The target was a bacterial bifunctional deaminase-reductase C-terminal domain-containing protein from Candidatus Uhrbacteria.

Target sequence: MRTTLFMAMSLNGFIARPDGEEDFLSMAHWADYVRFAHMYGNVIFGRKTYEAVMNWTDHNGFDDLLGVTKIILSNDVNMEVPPEFVVLPSPHEAMHFLAESGFDHAFVCGGSQVNTAFLKEHLINEIILNIEPVLVGEGKRVFAEDDFLEKLTFTSKQERENGIVTLTYQTDAPEFEHHHH

Starting minibinder sequence: MTEEERLELMYETYVEIYFMEKERYAEVAEKLARGEADPKLARKVLEYAKADIEEYARRVEETFREIERVRQ

This is the structural model for those sequences.
């Protein structure tokens, strides 16, 4: 089973403002996110991402993901969520759950802590970045500060309408092996 | 982005989702039949995919009509 990490970021590398607001991300990015989520049939994200999307008032939010398996990665396994969400405490538990559900691909969409947890477990095979044509003065990064260095292989780029550039990289991480139990 | 451009993006997105969900339904159903997925979890995924096929067929039709209205 392969894992794709997908994030949008400002030209200078921010995925969110300090308070978690993502107001600088485009409709084109959201369309990509929705397409990928449905293509893989699942999405994995953190509690802060869940709370941010739940608070949107001018977006469809999770109404665009109705048939998508939605996993919240959180140590707070008792958090109260609607029944369409699954709360799991680790990347490995998320991977096992997805494999048992019949998925061939995991789709990870932040935030920084979730992305880092997957990276440290060597579970990310592909990184796709939508680079938005904005500069943000401070905020949250794709990965949390941690002791890692990962060399990537560039695979593709795409110039998009509205000044977005999409970059795709591969890692050297092995595919996740699942044993039925 | 113009209203027409927004509607065209939505239309293309919904068409892609419709076909992706049909493909996922077939793939998960095959895995379930081969014993390569947990029956309870996989059947829930099949229910979701079927619901999405119906919903996105509806959204495709509605968005197409709205595009025609805007172009007139």
């Amino acid at each position: 089973m392969r894992t794709t990490l997908f994030m949008a970021m400002s030209l200078n590398g921010f995925i969110a403002r300090p308070d978690g607001e993502e107001d600088f991300l485009s409709m084109a990015h959201w369309a990509d996110y929705v397409r990928f989520a449905h293509m893989y049939g699942n999405v994995i994200f953190g509690r802060k991402t869940y709370e941010a999307v739940m608070n949107w008032t001018d977006h469809n939010g999770f109404d665009d993901l109705l048939g998508v398996t939605k996993i919240i990665l959180s140590n707070d396994v008792n958090m109260e969520v609607p029944p369409e969400f699954v709360v799991l405490p680790s990347p490995h538990e998320a991977m096992h759950f997805l494999a048992e559900s019949g998925f061939d691909h995991a789709f990870v969409c932040g935030g920084s802590q979730v992305n880092t947890a997957f990276l440290k477990e060597h579970l990310i095979n592909e990184i796709i970045l939508n680079i938005e044509p904005v500069l943000v003065g401070e905020g949250k990064r794709v990965f949390a500060e941690d002791d890692f260095l990962e060399k990537l292989t560039f695979t593709s780029k795409q110039e998009r309408e509205n000044g977005i550039v999409t970059l795709t990289y591969q890692t050297d991480a092995p595919e996740f092996e699942h044993h039925h139990h | 982005m113009t209203e027409e451009e927004r509607l065209e993006l939505m239309y293309e997105t919904y068409v892609e989702i419709y076909f992706m969900e049909k493909e996922r339904y077939a793939e998960v159903a095959e895995k379930l039949a081969r014993g390569e997925a947990d029956p309870k979890l996989a059947r829930k995924v099949l229910e979701y995919a079927k619901a999405d096929i119906e919903e996105y067929a509806r959204r495709v039709e509605e968005t197409f009509r709205e595009i025609e209205r805007v172009r007139q």

All structures and effects on binding described here were predicted by computation rather than measured.

The T13V substitution greatly enhanced predicted affinity for the target. On the binder's first helix, T13 had lain against the target's R35 and hydrogen-bonded to it. Valine gave up that bond but packed against A31, V34 and R35, and the binder shifted so that its N-terminal end reached the target's M27. A nonpolar side chain of similar size probably suited this largely hydrophobic patch better. This mutant became the template.

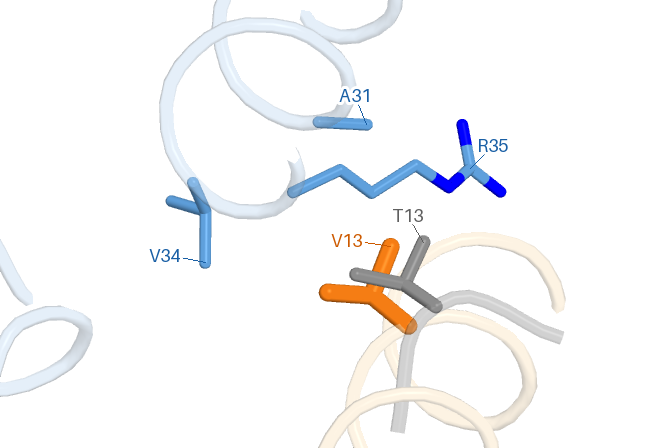
T13V beside the target's A31, V34 and R35, with the old side chain in gray, the new one in orange and target residues in blue. In every panel, a dashed line is a polar contact in that particular model; the text counts only contacts that most of the models share.

Taken together, E12A, I17S, R24Y and R59W were predicted to make binding much weaker than the template's. The binder adopted another pose, in which R24's hydrogen bond to the target's H38 backbone and R59's salt bridges to D63 and D64 were gone. Tryptophan lay on the target's L66 and G67 instead, and serine only grazed H38. No single change could be blamed.

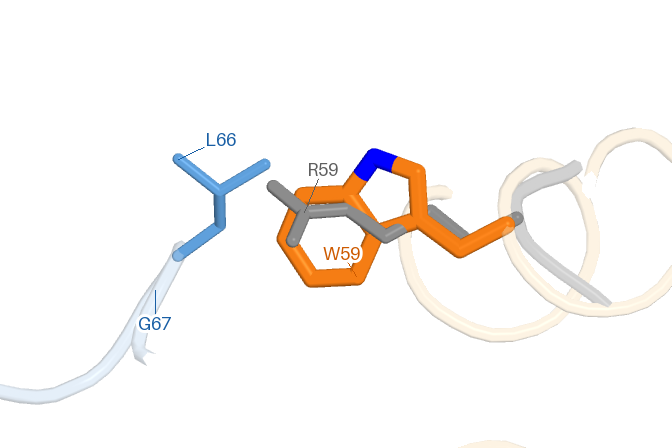
R59W near the target's L66 and G67, with the old binder laid onto the new pose.

Modelled binding under I17E and E55K was severely impaired. The template's I17 had rested on the target's H38, and its E55, on the second helix, on L66. The mutant could not be placed with confidence, so its contacts were unknown, although a charge in place of the packed isoleucine may have been costly.

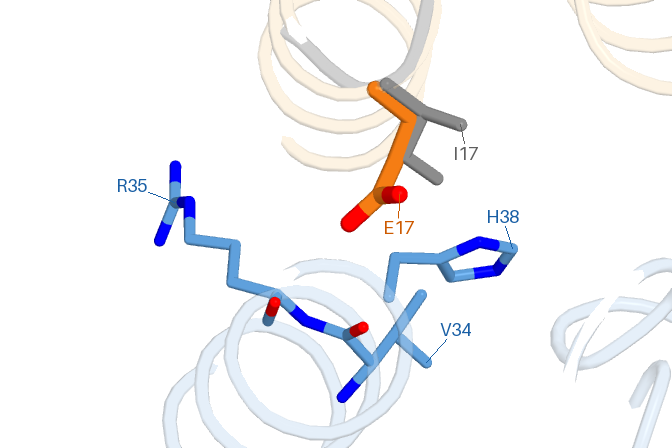
I17E laid onto the earlier pose, near the target's V34, R35 and H38.

Relative to the template, R24N sharply weakened the predicted association. Like arginine, asparagine hydrogen-bonded to the target's H38 backbone, and it added a bond to that of M39, while the binder's E55 left L66. These contacts did not explain so large a loss, though arginine's length or charge may have mattered.

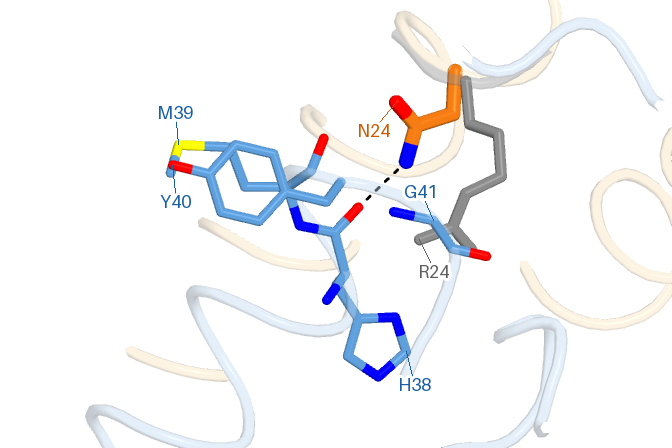
R24N beside the target's H38 to G41, with the old binder laid onto the new pose.

Carrying Y14F and E55N, the binder was expected to bind far worse than the template. Phenylalanine still packed against the target's D64 but lacked the hydroxyl that had bonded to N60 and D64. Asparagine kept the contact with L66, while the binder's R59 lost its salt bridge to D63. The missing hydroxyl was a plausible cause, but it was not tested alone.

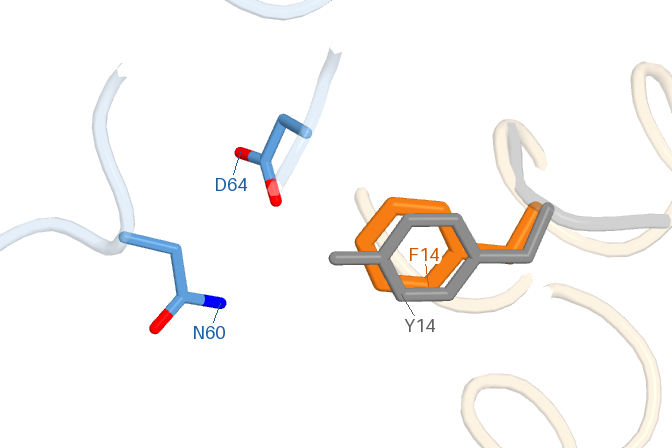
Y14F beside the target's N60 and D64.

Under A37V, computed binding was worse. A37, in the loop between the binder's helices, had made no lasting contact, whereas valine touched the target's E100 and G102. Farther off, the binder's Y14 lost its bond to N60 and E55 left L66, suggesting that added bulk in the loop disturbed the fit elsewhere.

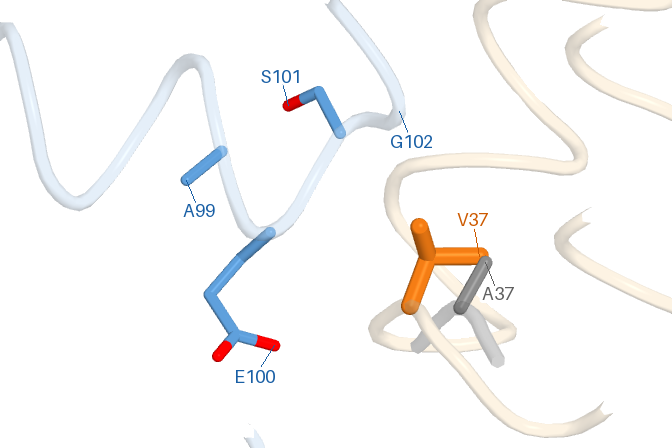
A37V near the target's A99 to G102, with the old binder laid onto the new pose.

The M10I and Y56F substitutions enhanced predicted affinity. Isoleucine retained methionine's contact with the target's M27 and added W30, which the binder's V13 and Y14 now also reached. On the second helix, phenylalanine stayed against the target's H38 but gave up tyrosine's hydrogen bonds to that residue and to the D64 and L66 backbone. Fuller packing around W30 may have outweighed those losses, though neither change was isolated. Both entered the template.

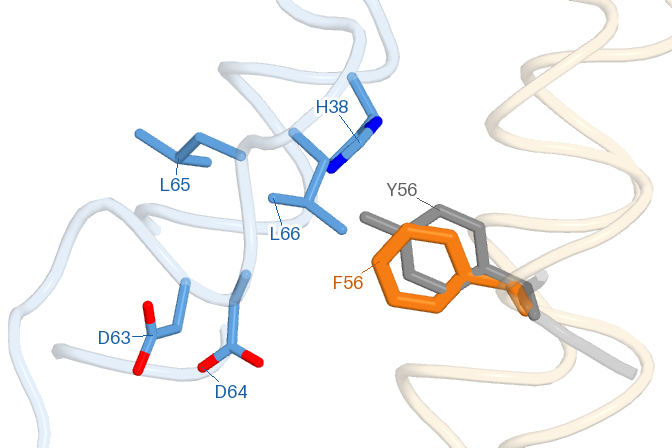
Y56F among the target's H38 and D63 to L66.

Taken alone, the K31Y mutant was predicted to bind much less tightly than the template. Late in the first helix, K31 had formed a salt bridge with the target's D104 and hydrogen-bonded to the G102 backbone. Tyrosine merely brushed G102, so a flexible, positive side chain appeared to suit this acidic site better.

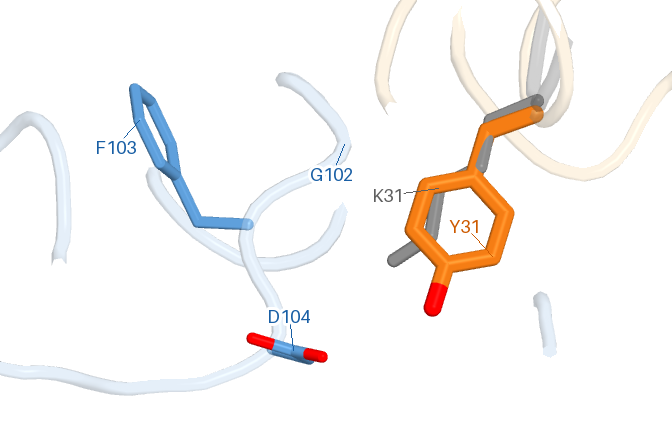
K31Y near the target's G102, F103 and D104.

Modelled binding under E12S, E16D, I17A and A51R was improved. Where E12 had scarcely reached the target's R35, serine hydrogen-bonded to it, and the shorter aspartate at position 16 preserved the salt bridge to the same arginine. Alanine at 17 let go of the target's V34 but still touched H38, and position 51 remained off the interface. Shorter side chains may have fitted better around R35, but the gain belonged to the group, and all four changes joined the template.

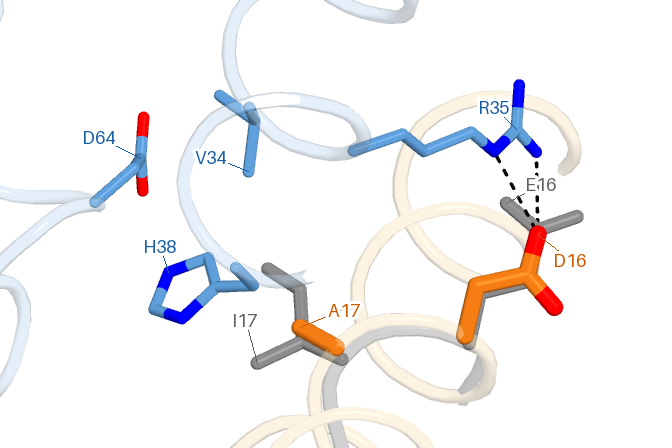
I17A and E16D, with the target's V34, R35, H38 and D64.

Relative to the template, V13E, D16Q, D52E and F56H greatly weakened the predicted association. In an altered pose, positions 13 and 16 lost their hold on the target's W30 to R35 stretch. Glutamate at 52 lay on the target's E84 rather than bonding to the G67 backbone, and histidine at 56 left H38. Putting a charge at the hydrophobic site and removing a partner of R35 could each have contributed.

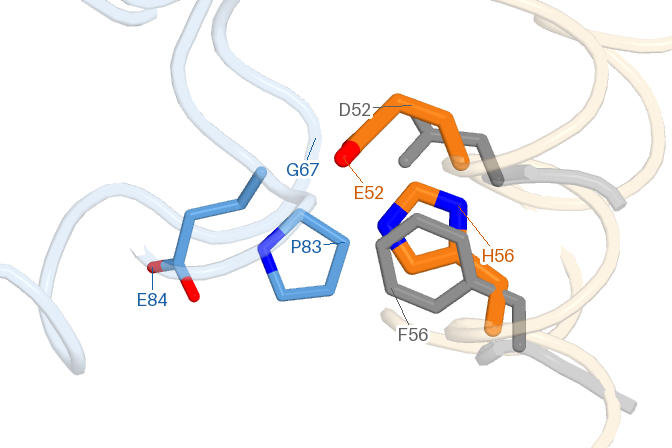
D52E and F56H near the target's G67, P83 and E84, with the old binder laid onto the new pose.

Carrying R24Y and V45L, the binder was expected to bind much worse than the template. R24 had bonded to the backbone of the target's H38 and Y40, and V45, on the second helix, had packed against F103. No reliable pose emerged, leaving the cause uncertain, although the loss agreed with the earlier replacements of R24.

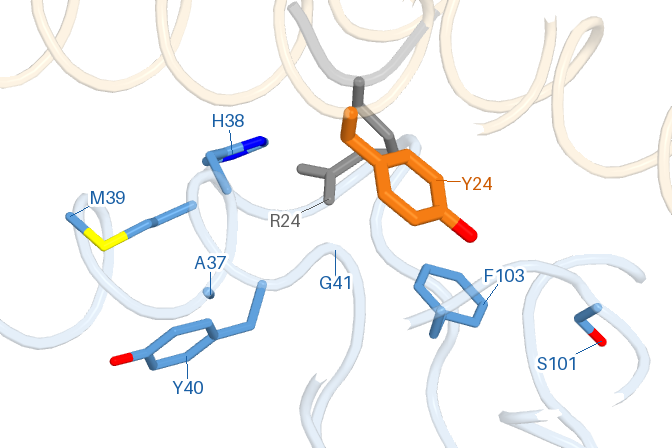
R24Y laid onto the earlier pose, near the target's A37 to G41, S101 and F103.

Under R59H, computed binding was far worse. Arginine had reached from the second helix to form a salt bridge with the target's D64 and a hydrogen bond with the D63 backbone. Histidine, shorter and mostly uncharged, made no persistent contact, and the pose changed, suggesting that these bonds had helped to orient the binder.

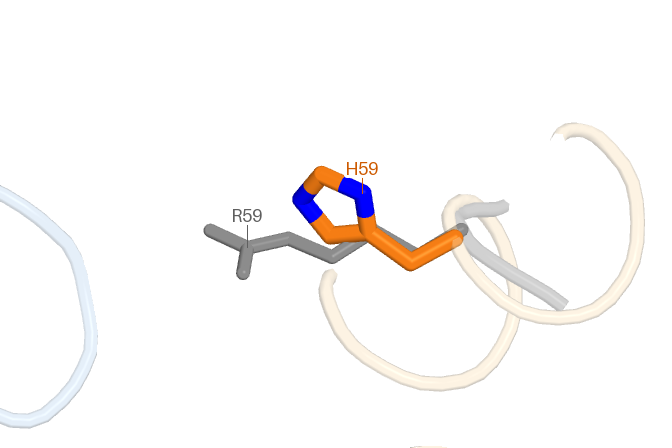
R59H, with the old binder laid onto the new pose and no target residue close enough to draw.

The D38H substitution in the binder's loop reduced predicted affinity. Both residues packed against the target's E100 and shared a backbone-to-backbone hydrogen bond with it. The contacts therefore offered no explanation, although aspartate may have supported the loop's shape.

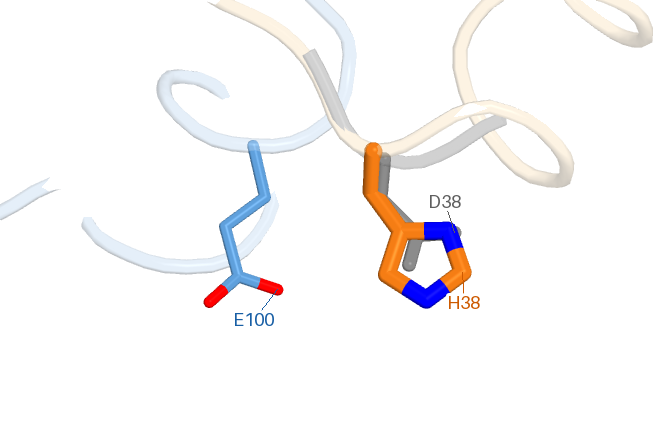
The binder's D38H beside the target's E100.

Taken together, A17R and L41M were predicted to make binding far weaker than the template's. Arginine gained hydrogen bonds to the target's H38, but in a different pose. Methionine, early in the second helix, lost leucine's packing against the target's F97, E100 and S101. Either crowding at 17 or the loss of that packing could have displaced the binder.

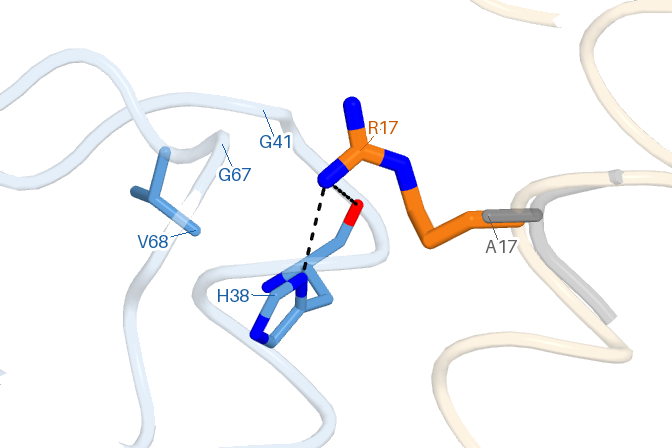
A17R near the target's H38, G41, G67 and V68, with the old binder laid onto the new pose.

Modelled binding under R59M was severely impaired. Methionine offered a long, flexible chain but could not replace arginine's bonds to the target's D63 and D64, and the binder again changed pose. Together with the histidine and tryptophan mutants, this pointed to a need for arginine's charged, hydrogen-bonding tip.

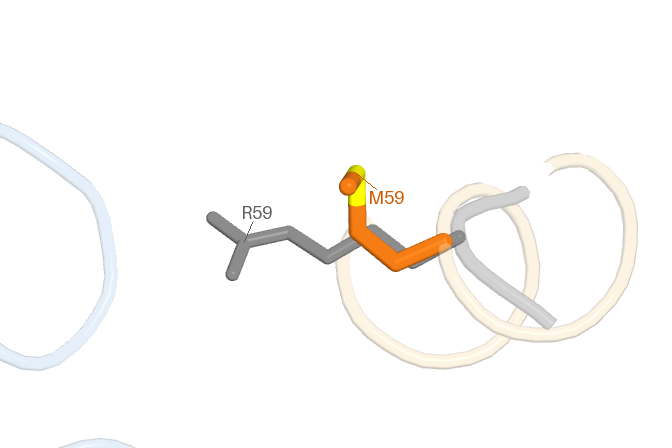
R59M, with the old binder laid onto the new pose and no target residue near enough to show.

The best design carried M10I, E12S, T13V, E16D, I17A, A51R and Y56F. It had a confidently modelled interface and was predicted to bind far better than the starting design.

Final sequence: MTEEERLELIYSVYVDAYFMEKERYAEVAEKLARGEADPKLARKVLEYAKRDIEEFARRVEETFREIERVRQ

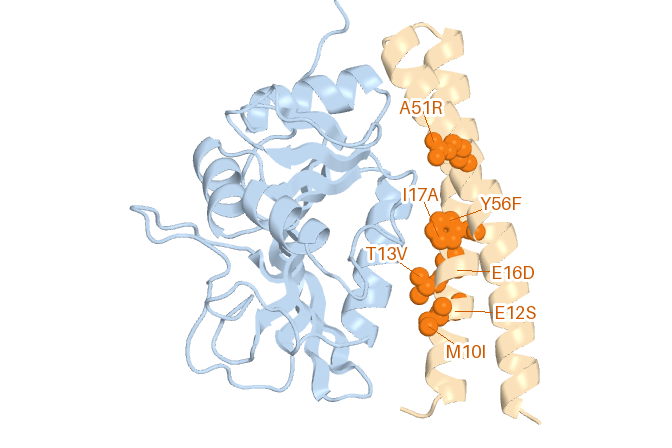
The final complex, with the target in pale blue, the binder in pale orange and the side chains that differ from the start as orange spheres.

The predictions favored nonpolar packing by the binder's L9, I10 and V13 against the target's M27, W30, A31 and V34, with valine at 13 the clearest single gain. The target's R35 was well served by a serine at 12 and an aspartate at 16, and its H38 by alanine at 17 and phenylalanine at 56, though these choices were judged only in combination. The binder's L41 and V45 covered the target's F97 and F103.

Around this packing, the predictions favored three long, basic side chains on the binder: R24 for the target's H38 and Y40 backbone, K31 for D104, and R59 for D63 and D64. They disfavored replacing any of these, enlarging the binder's A37 to valine or exchanging its D38 for histidine. With less certainty, they also argued against charged residues at 13 or 17 and against removing the hydroxyl of Y14.